Shaping a minibinder against a YwqK family antitoxin

The target is a YwqK family antitoxin from a Bacteroidota toxin-antitoxin system, possibly just one domain of it: MKRALFLVSFLIIVSPSSWAQIKLLNNGIAEDLTYYENGNIMEKGYFKNGSKAGKWVEYYENQQRKSVKYYNENGEPIGKWTTWYENGQKWNSVSYENGKVEGAWTYWYKNGNKWHQLSYNNGQLQGDWAYWRKSGEKAGRGIYKVDTTKG

The starting binder is an 80-residue minibinder: MKQDEIIHLIIFIFNGLYNRVEEIPNPEKREKLEKKLEKLFDKFMPWVNEIKLTQQEIADYLEKFSDQVDDFLDEIEEDE

The predicted pose of the binder on its target:
């Protein structure tokens, strides 16, 4: 006699129009899948020891990507996080180093042109900021003032 | 609320306002209100990008912003 591989799955109703499946995997890893009413995936990701880990993806009902986020094994944000509009154009993007925002946090219009950009160093606003018209023309800019000890 | 949290909140609110305006069937009204959103963004966005806002300045800023958003939403719903 052969026994099938046993996966422990839990079905969770998230709302009247959505539901989730949690699969327990080896080594303290669990897969999380959330579904729309029509059976399409709404969200996919992994947990390690109860914290989000690895790549997490959200989808719109039309199956275009809504967000991609990365977590280290301690549940801290890492890498490049991107969120999209339903038409497949980027809405915003940000990078994390050691759980802190680093570099540019950029927003776009639905037409794919930049809208607003902030700059960060080690989780603090620092450096250039700018914003643009929907046409692509820069409409404003400046530099975040660094707090000095001489207040 | 921290300065960057306020900046992100304002962007999220403006994204919602652009979405509401996009749904307006009348193209002339839609274009007019898009231009008003640009002017409103110009009014608040350069100001909030300053690093050293006092808690009172933040409170005053957010109150004024909220009032302007409410006025804009009322204009969206006007039947004319």

The site is a stretch of target strands rich in aromatic residues, including W91, Y107, W115, H116, W129 and Y131, with K110, R133 and K134 on nearby loops. The binder lays its first two helices against it. Every residue named here with a number of 85 or above is the target's, and the rest are the binder's.

Nothing here is measured; all structures and outcomes are computed. Each step mutates the template, meaning the best design so far, and is judged against it.

Suppose we can only afford variants that improve binding. Does E23M+N49L+I51P qualify? N49, on helix 2, touches target W129 and hydrogen-bonds to Y144, while E23 and I51 make no lasting contact. It doesn't; predicted binding is flat. L49 keeps only W129 and P51 reaches Y144 and K145, so gains and losses may cancel.

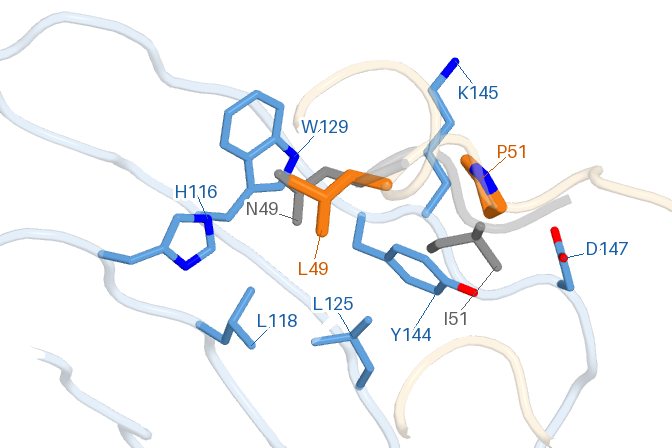
N49L and I51P near target W129, Y144 and K145, with old side chains gray, new ones orange and target residues blue. Only one of the repeated predictions is pictured each time, with dashes for its possible hydrogen bonds; the description keeps to bonds found in a majority of the models.

Is the binder improved by D42E+P46G+I51G? On helix 2, D42 hydrogen-bonds to target Y131 and forms a salt bridge with R133, and P46 rests on Y131. Loop residue I51 is free. It appears not; the prediction hardly moves. E42 keeps the salt bridge and neither glycine touches the target, suggesting that the proline's contact is dispensable here.

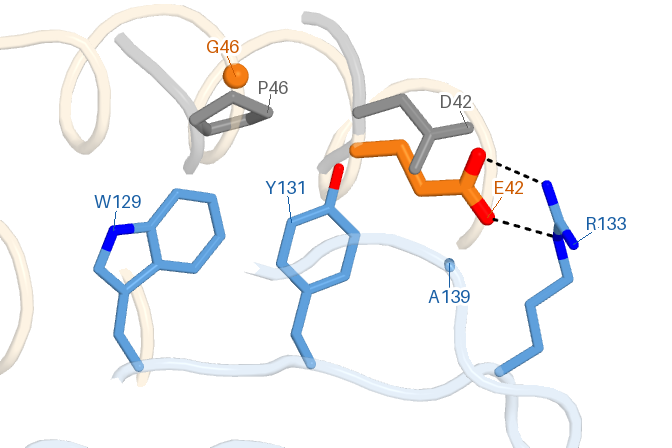
D42E and P46G beside target W129, Y131 and R133.

Is N15S+D42L+K52Y likely to gain or lose affinity? N15, on helix 1, hydrogen-bonds to target Y85 and touches W91 and W115. D42 holds Y131 and R133, and loop residue K52 grazes D147. Likely neither; predicted affinity holds. S15 and L42 give up the polar bonds but still meet aromatic rings, and Y52 settles against K145 and D147, perhaps compensating.

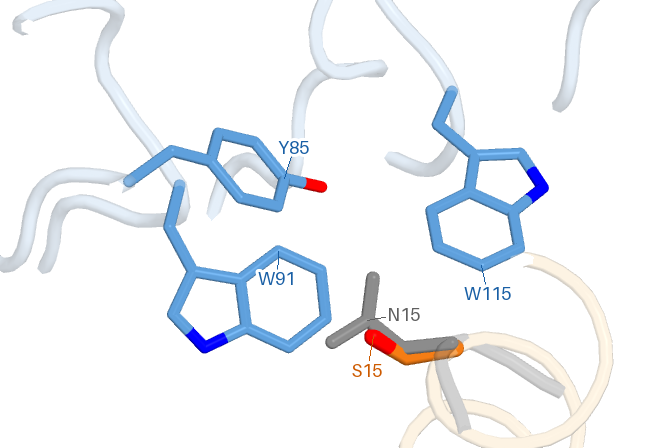
N15S with target Y85, W91 and W115.

Does F12Y+Y18F+N49L+I51V earn a place? On helix 1, F12 touches target W91 and Y107, and Y18 touches W115. N49 meets W129 and Y144, and I51 is free. It doesn't; computed binding stays level. Y12 keeps only W91, F18 keeps W115, and L49 trades Y144 for H116. These conservative swaps seem only to shuffle the packing.

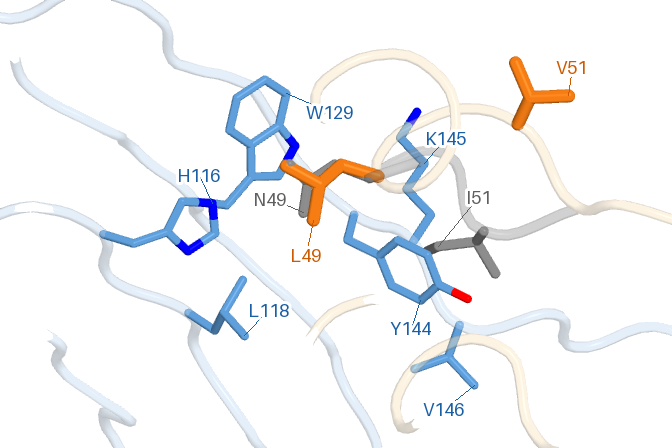
N49L and I51V near target H116, W129 and Y144.

Does H8L+M45H+P46W+N49F improve the binder? H8, on helix 1, sits against target W105, Y107 and L118 and hydrogen-bonds to Y107 and Y120. M45 touches H116, P46 touches Y131, and N49 meets W129 and Y144. It appears not; predicted binding worsens. H45 bonds to H116 and F49 keeps both ring contacts, but W46 finds no partner. Leucine cannot make the histidine's bonds to the tyrosine hydroxyls, a plausible cost.

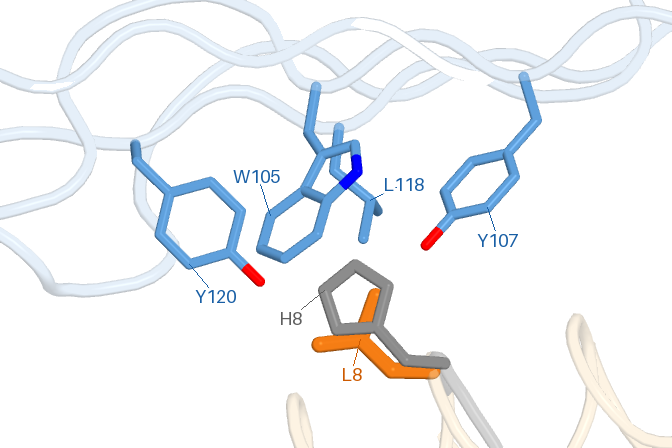
H8L among target W105, Y107, L118 and Y120.

Which way does affinity go with Y18F+E38D+F41H+N49L? Y18 touches target W115. On helix 2, E38 just brushes R133, F41 lies against W115, H116 and Y131, and N49 meets W129 and Y144. It is predicted to rise, and this becomes the template. H41 keeps the ring contacts and adds hydrogen bonds to W115 and H116, while the shorter D38 forms a salt bridge with R133. F18 adds Y109, and L49 makes a backbone hydrogen bond with W129. Since Y18F and N49L brought no gain in earlier company, H41 and D38 are the likelier contributors, though neither is tested alone.

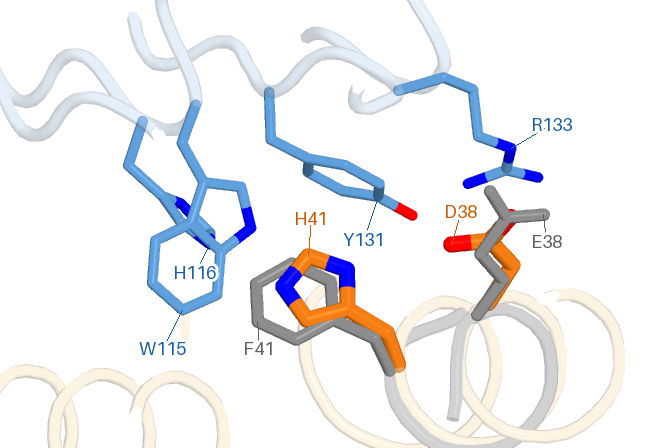
F41H and E38D with target W115, H116, Y131 and R133.

Is E50N+K64E+D79A worth paying for? E50, at the end of helix 2, touches target W129 and bonds backbone to backbone with K145. K64 and D79, on helix 3, are off the interface. It is; predicted binding goes up, and all three mutations enter the template. N50 keeps the same contacts, while P46 gains W129 and K52 gains a backbone bond with K145. That end of the binder may sit better, but the contacts do not reveal which mutation is responsible.

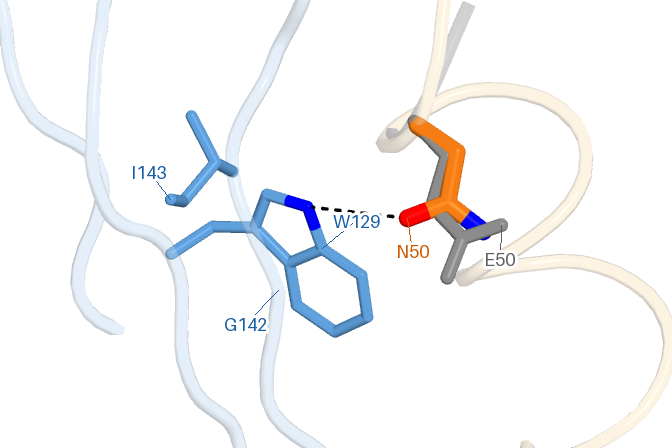
E50N beside target W129, G142 and I143.

Is the new template improved by Q3I+D4F+N15Y+I51L? D4 hydrogen-bonds to target Y120 and touches L125, N15 bonds to Y85, and Q3 and I51 skim Y144. It appears not; predicted binding falls sharply. F4 and Y15 touch their neighbors without hydrogen-bonding, and H41 loses its bond to W115. Serine at 15 was tolerated without the Y85 bond, so bulk there, or the change at 4, is more suspect.

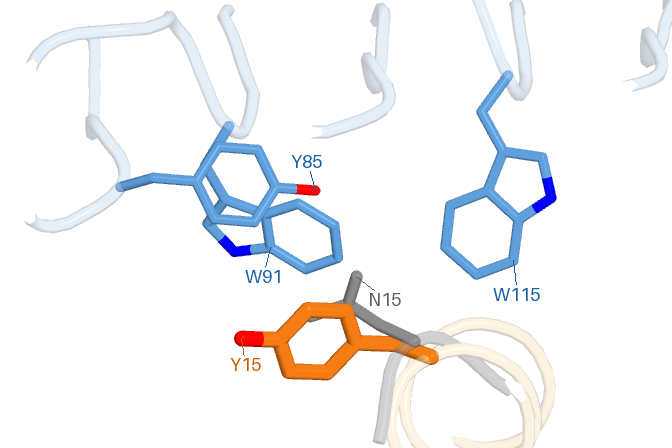
N15Y against target Y85, W91 and W115.

Should N50K+V69A+E75L gain or lose affinity? N50 touches target W129 and bonds to the K145 backbone, while V69 and E75 lie on helix 3, away from the target. Likely neither; the prediction is steady. K50 lets go of W129 but keeps the backbone bond, which needs no particular side chain. The other two still touch nothing.

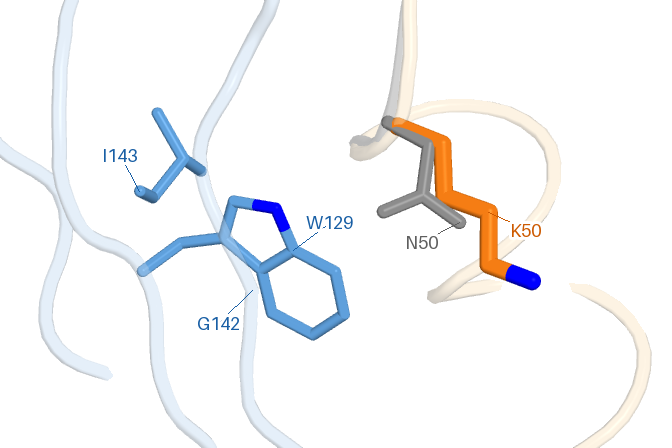
N50K near target W129, G142 and I143.

Does I11L+F12M+E22Y+L49R make the cut? I11 nestles among target Y107, W115 and H116, F12 touches W91, E22 pairs with K134, and L49 sits on W129. It doesn't; predicted binding goes down. L11 and M12 keep their partners, but Y22 cannot form a salt bridge. R49 bonds to H116 and Y144, yet its backbone bond with W129 and the D38 bridge to R133 disappear. The long arginine may shift helix 2.

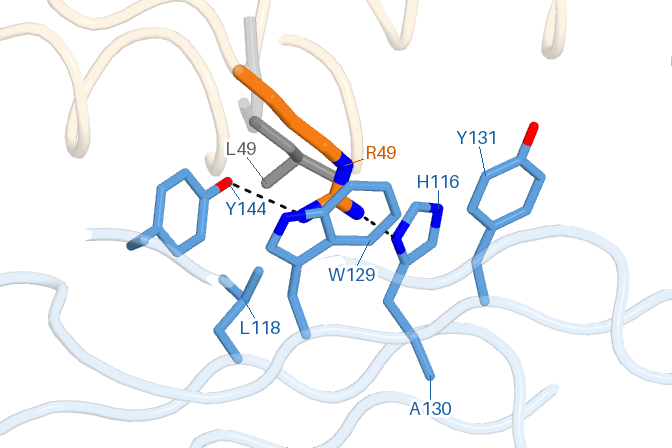
L49R among target H116, W129 and Y144.

Is the binder better with D38H+L49Y+I51K? D38 pairs with target R133, L49 holds W129, and I51 skims Y144 and K145. It appears not; modelled binding weakens. Y49 bonds to H116 and spreads over L118, W129 and Y131, but loses the backbone bond. H38 touches R133 without a salt bridge, and K51 remains marginal. Broader contact apparently does not repay the lost bonds.

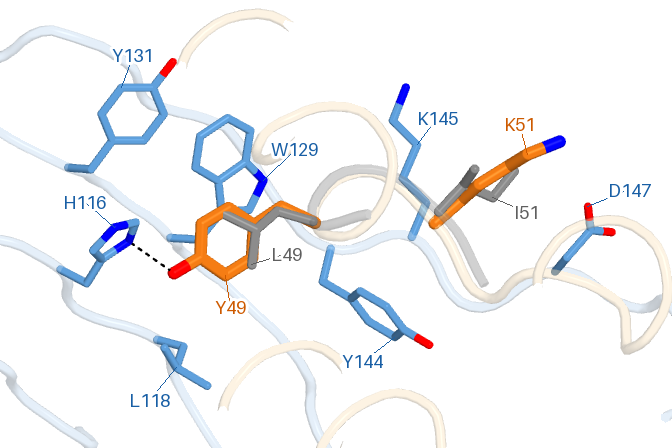
L49Y and I51K near target H116, L118, W129 and Y144.

Does E34Q+D42Q+N50T+K52Y raise or lower affinity? E34 and D42 form salt bridges with target K134 and R133, and N50 and K52 both bond to the K145 backbone. It is predicted to lower it greatly. Q42 still hydrogen-bonds to Y131 and R133, but both bridges go, along with that of D38. T50 and Y52 release K145. Removing acids opposite a basic loop while loosening the helix end is probably too much at once.

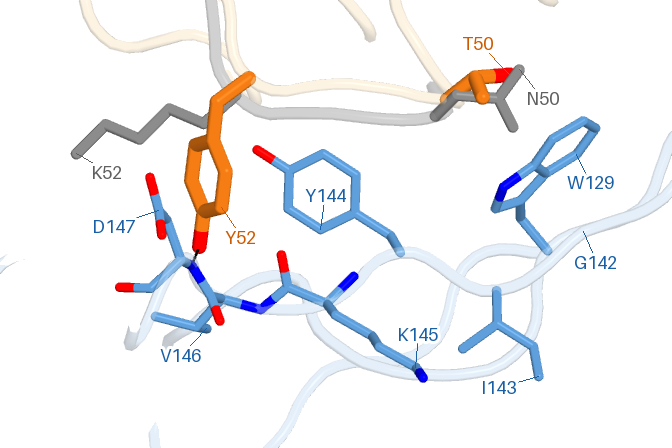
K52Y and N50T near target W129, K145 and D147.

Would D38E+H41F+P46G+I51G justify its cost? D38 pairs with target R133, H41 bonds to W115 and H116, P46 touches W129 and Y131, and I51 skims Y144 and K145. It wouldn't; predicted binding drops steeply. E38 and F41 still touch the target but lose their polar bonds, the glycines touch nothing, and the backbone bonds at 49 and 50 vanish. Both glycines were tolerated in the starting design, which again points toward D38 and H41.

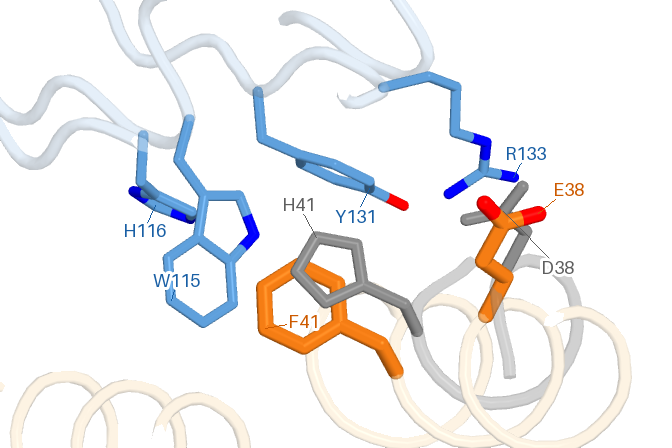
H41F and D38E with target W115, H116, Y131 and R133.

Is Q3A+E34L+M45L+K52R an improvement? Q3 grazes target Y144, E34 pairs with K134, M45 touches H116 and Y131, and K52 bonds to the K145 backbone. It appears not; computed binding is far worse. R52 finds a salt bridge with D147, but L34 loses the target, L45 loses Y131, and both backbone bonds to K145 and the D38 bridge go. Helix 2 seems loosened along its length.

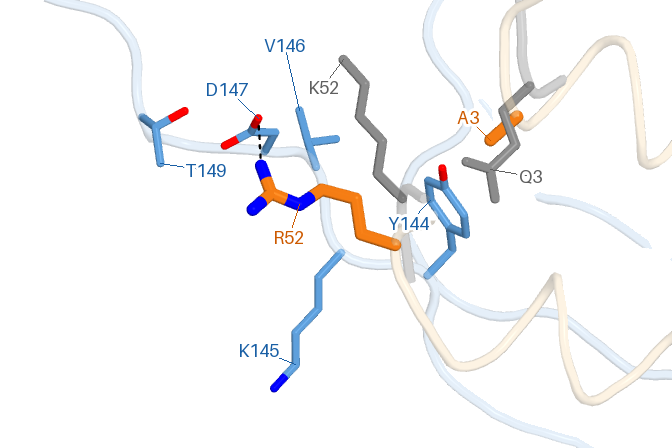
K52R and Q3A near target Y144, K145 and D147.

What happens to affinity with D4P+E22N+L49Q? D4 bonds to target Y120, E22 pairs with K134, and L49 sits on W129. A large loss is predicted. The binder can no longer be placed reliably, so there are no new contacts to read. Removing two acids and a hydrophobic contact may weaken several anchors together.

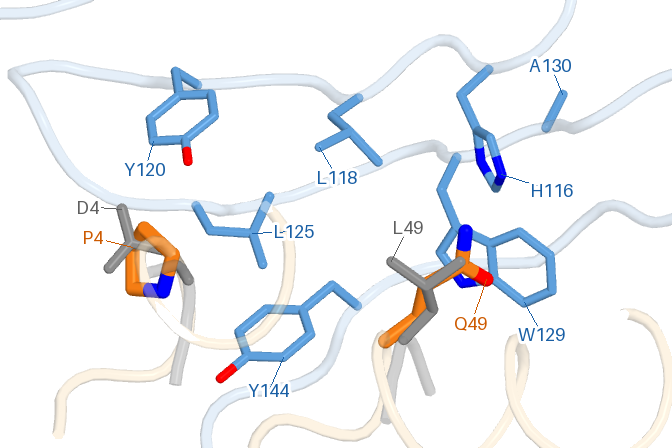
L49Q and D4P laid onto the template's pose, near target Y120, L125 and W129.

Does I24L+F44L+I51N+K52P qualify for our budget? I24 and F44 are off the interface, I51 skims target Y144 and K145, and K52 bonds to K145 and touches V146. It doesn't; predicted binding is about the same. Proline has no backbone hydrogen to donate, and P52 loses the bond and leans on Y144. N51 stays marginal and N50 leaves W129, suggesting that this edge has some slack.

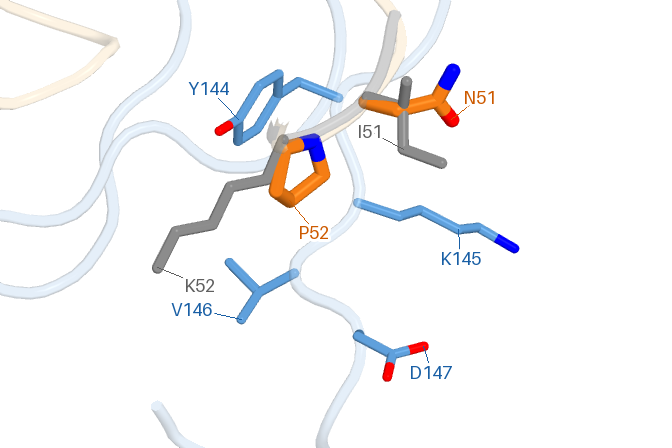
K52P and I51N beside target Y144, K145 and V146.

Is the binder helped by I11S+F18E+M45W? I11 lies among target Y107, W115 and H116, F18 touches Y109 and W115, and M45 touches H116 and Y131. It appears not; predicted binding is much weaker. S11 bonds to H116, E18 pairs with K134 and W45 keeps its partners, but N15 loses Y85. The new polar bonds probably cannot replace hydrophobic cover over W115.

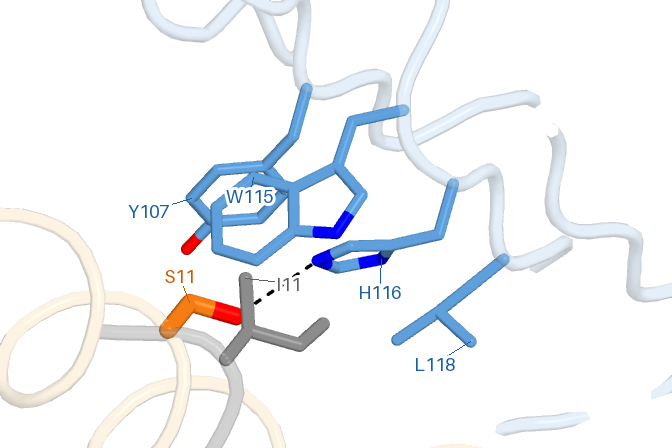
I11S among target Y107, W115 and H116.

Will I11T+F12K+F14Y+L49F gain or lose affinity? I11 sits by target Y107, W115 and H116, F12 on W91, F14 on W115 and L49 on W129. It is expected to lose a great deal. T11 bonds to H116 and Y14 keeps W115, but K12 scarcely reaches W91. F49 spreads over H116, L118 and Y131 and moves its backbone bond from W129 to Y144. A more polar helix 1 and a bulkier 49 may both be at fault.

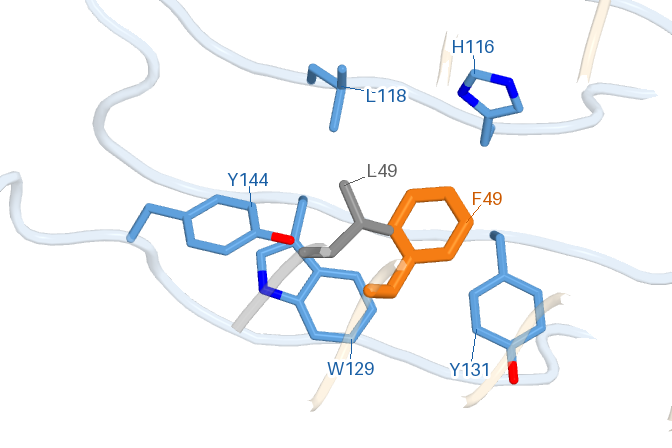
L49F among target H116, L118, W129, Y131 and Y144.

Should we spend on H8N+H41L+M45D+L49P? H8 bonds to target Y107 and Y120, H41 bonds to W115 and H116, M45 touches H116 and Y131, and L49 holds W129. We shouldn't; predicted binding falls far, and no trustworthy placement emerges. Losing both histidines, putting a charge against rings and adding a proline to helix 2 could each contribute.

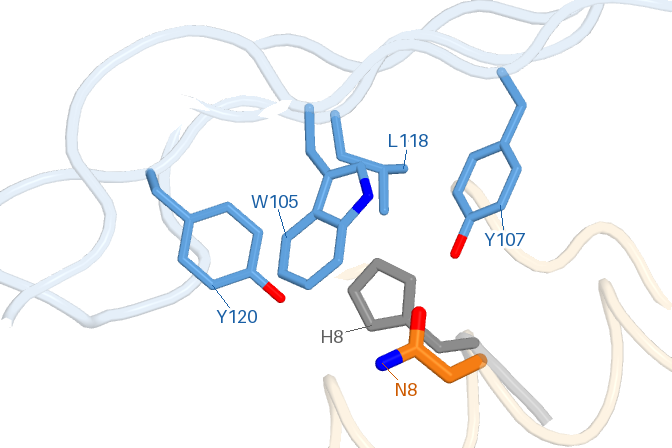
H8N laid onto the template's pose, among target W105, Y107 and Y120.

The best design carries Y18F+E38D+F41H+N49L+E50N+K64E+D79A. It is predicted to bind far better than the start, with a confidently modelled interface: MKQDEIIHLIIFIFNGLFNRVEEIPNPEKREKLEKKLDKLHDKFMPWVLNIKLTQQEIADYLEEFSDQVDDFLDEIEEAE

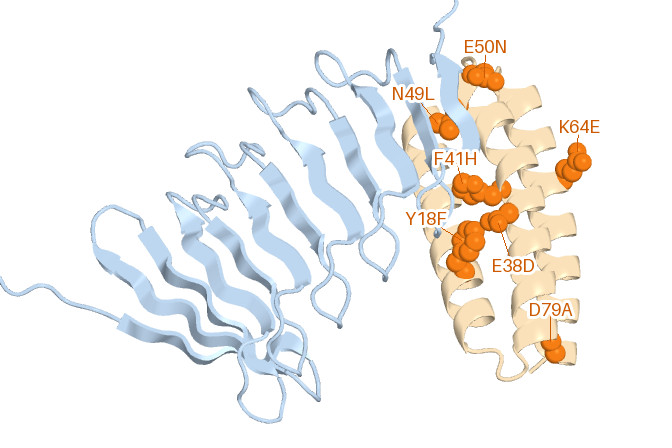
The final complex, with the target pale blue, the binder pale orange and the side chains that differ from the start as orange spheres.

So what does this target want? Mutations always come in groups here, so each preference is an inference. The predictions favor hydrophobic side chains at binder positions 11, 12, 14 and 18, covering target W91, Y107 and W115, with methionine at 45 against H116 and Y131. They favor histidines at 8 and 41, where a ring can both pack and hydrogen-bond, and polar partners for Y120 and Y85 at 4 and 15. Opposite R133 and K134 they favor acids at 22, 34, 38 and 42, with aspartate at 38. The end of helix 2 does best with leucine at 49 on W129 and with 50 bonded to the K145 backbone, while 51 and 52 are more forgiving.

The predictions argue against polar replacements at 11 and 12, bulk at 15, aromatic or charged residues at 49, and stripping away the acids or histidines. An added contact seldom seems to pay when existing anchors are lost with it.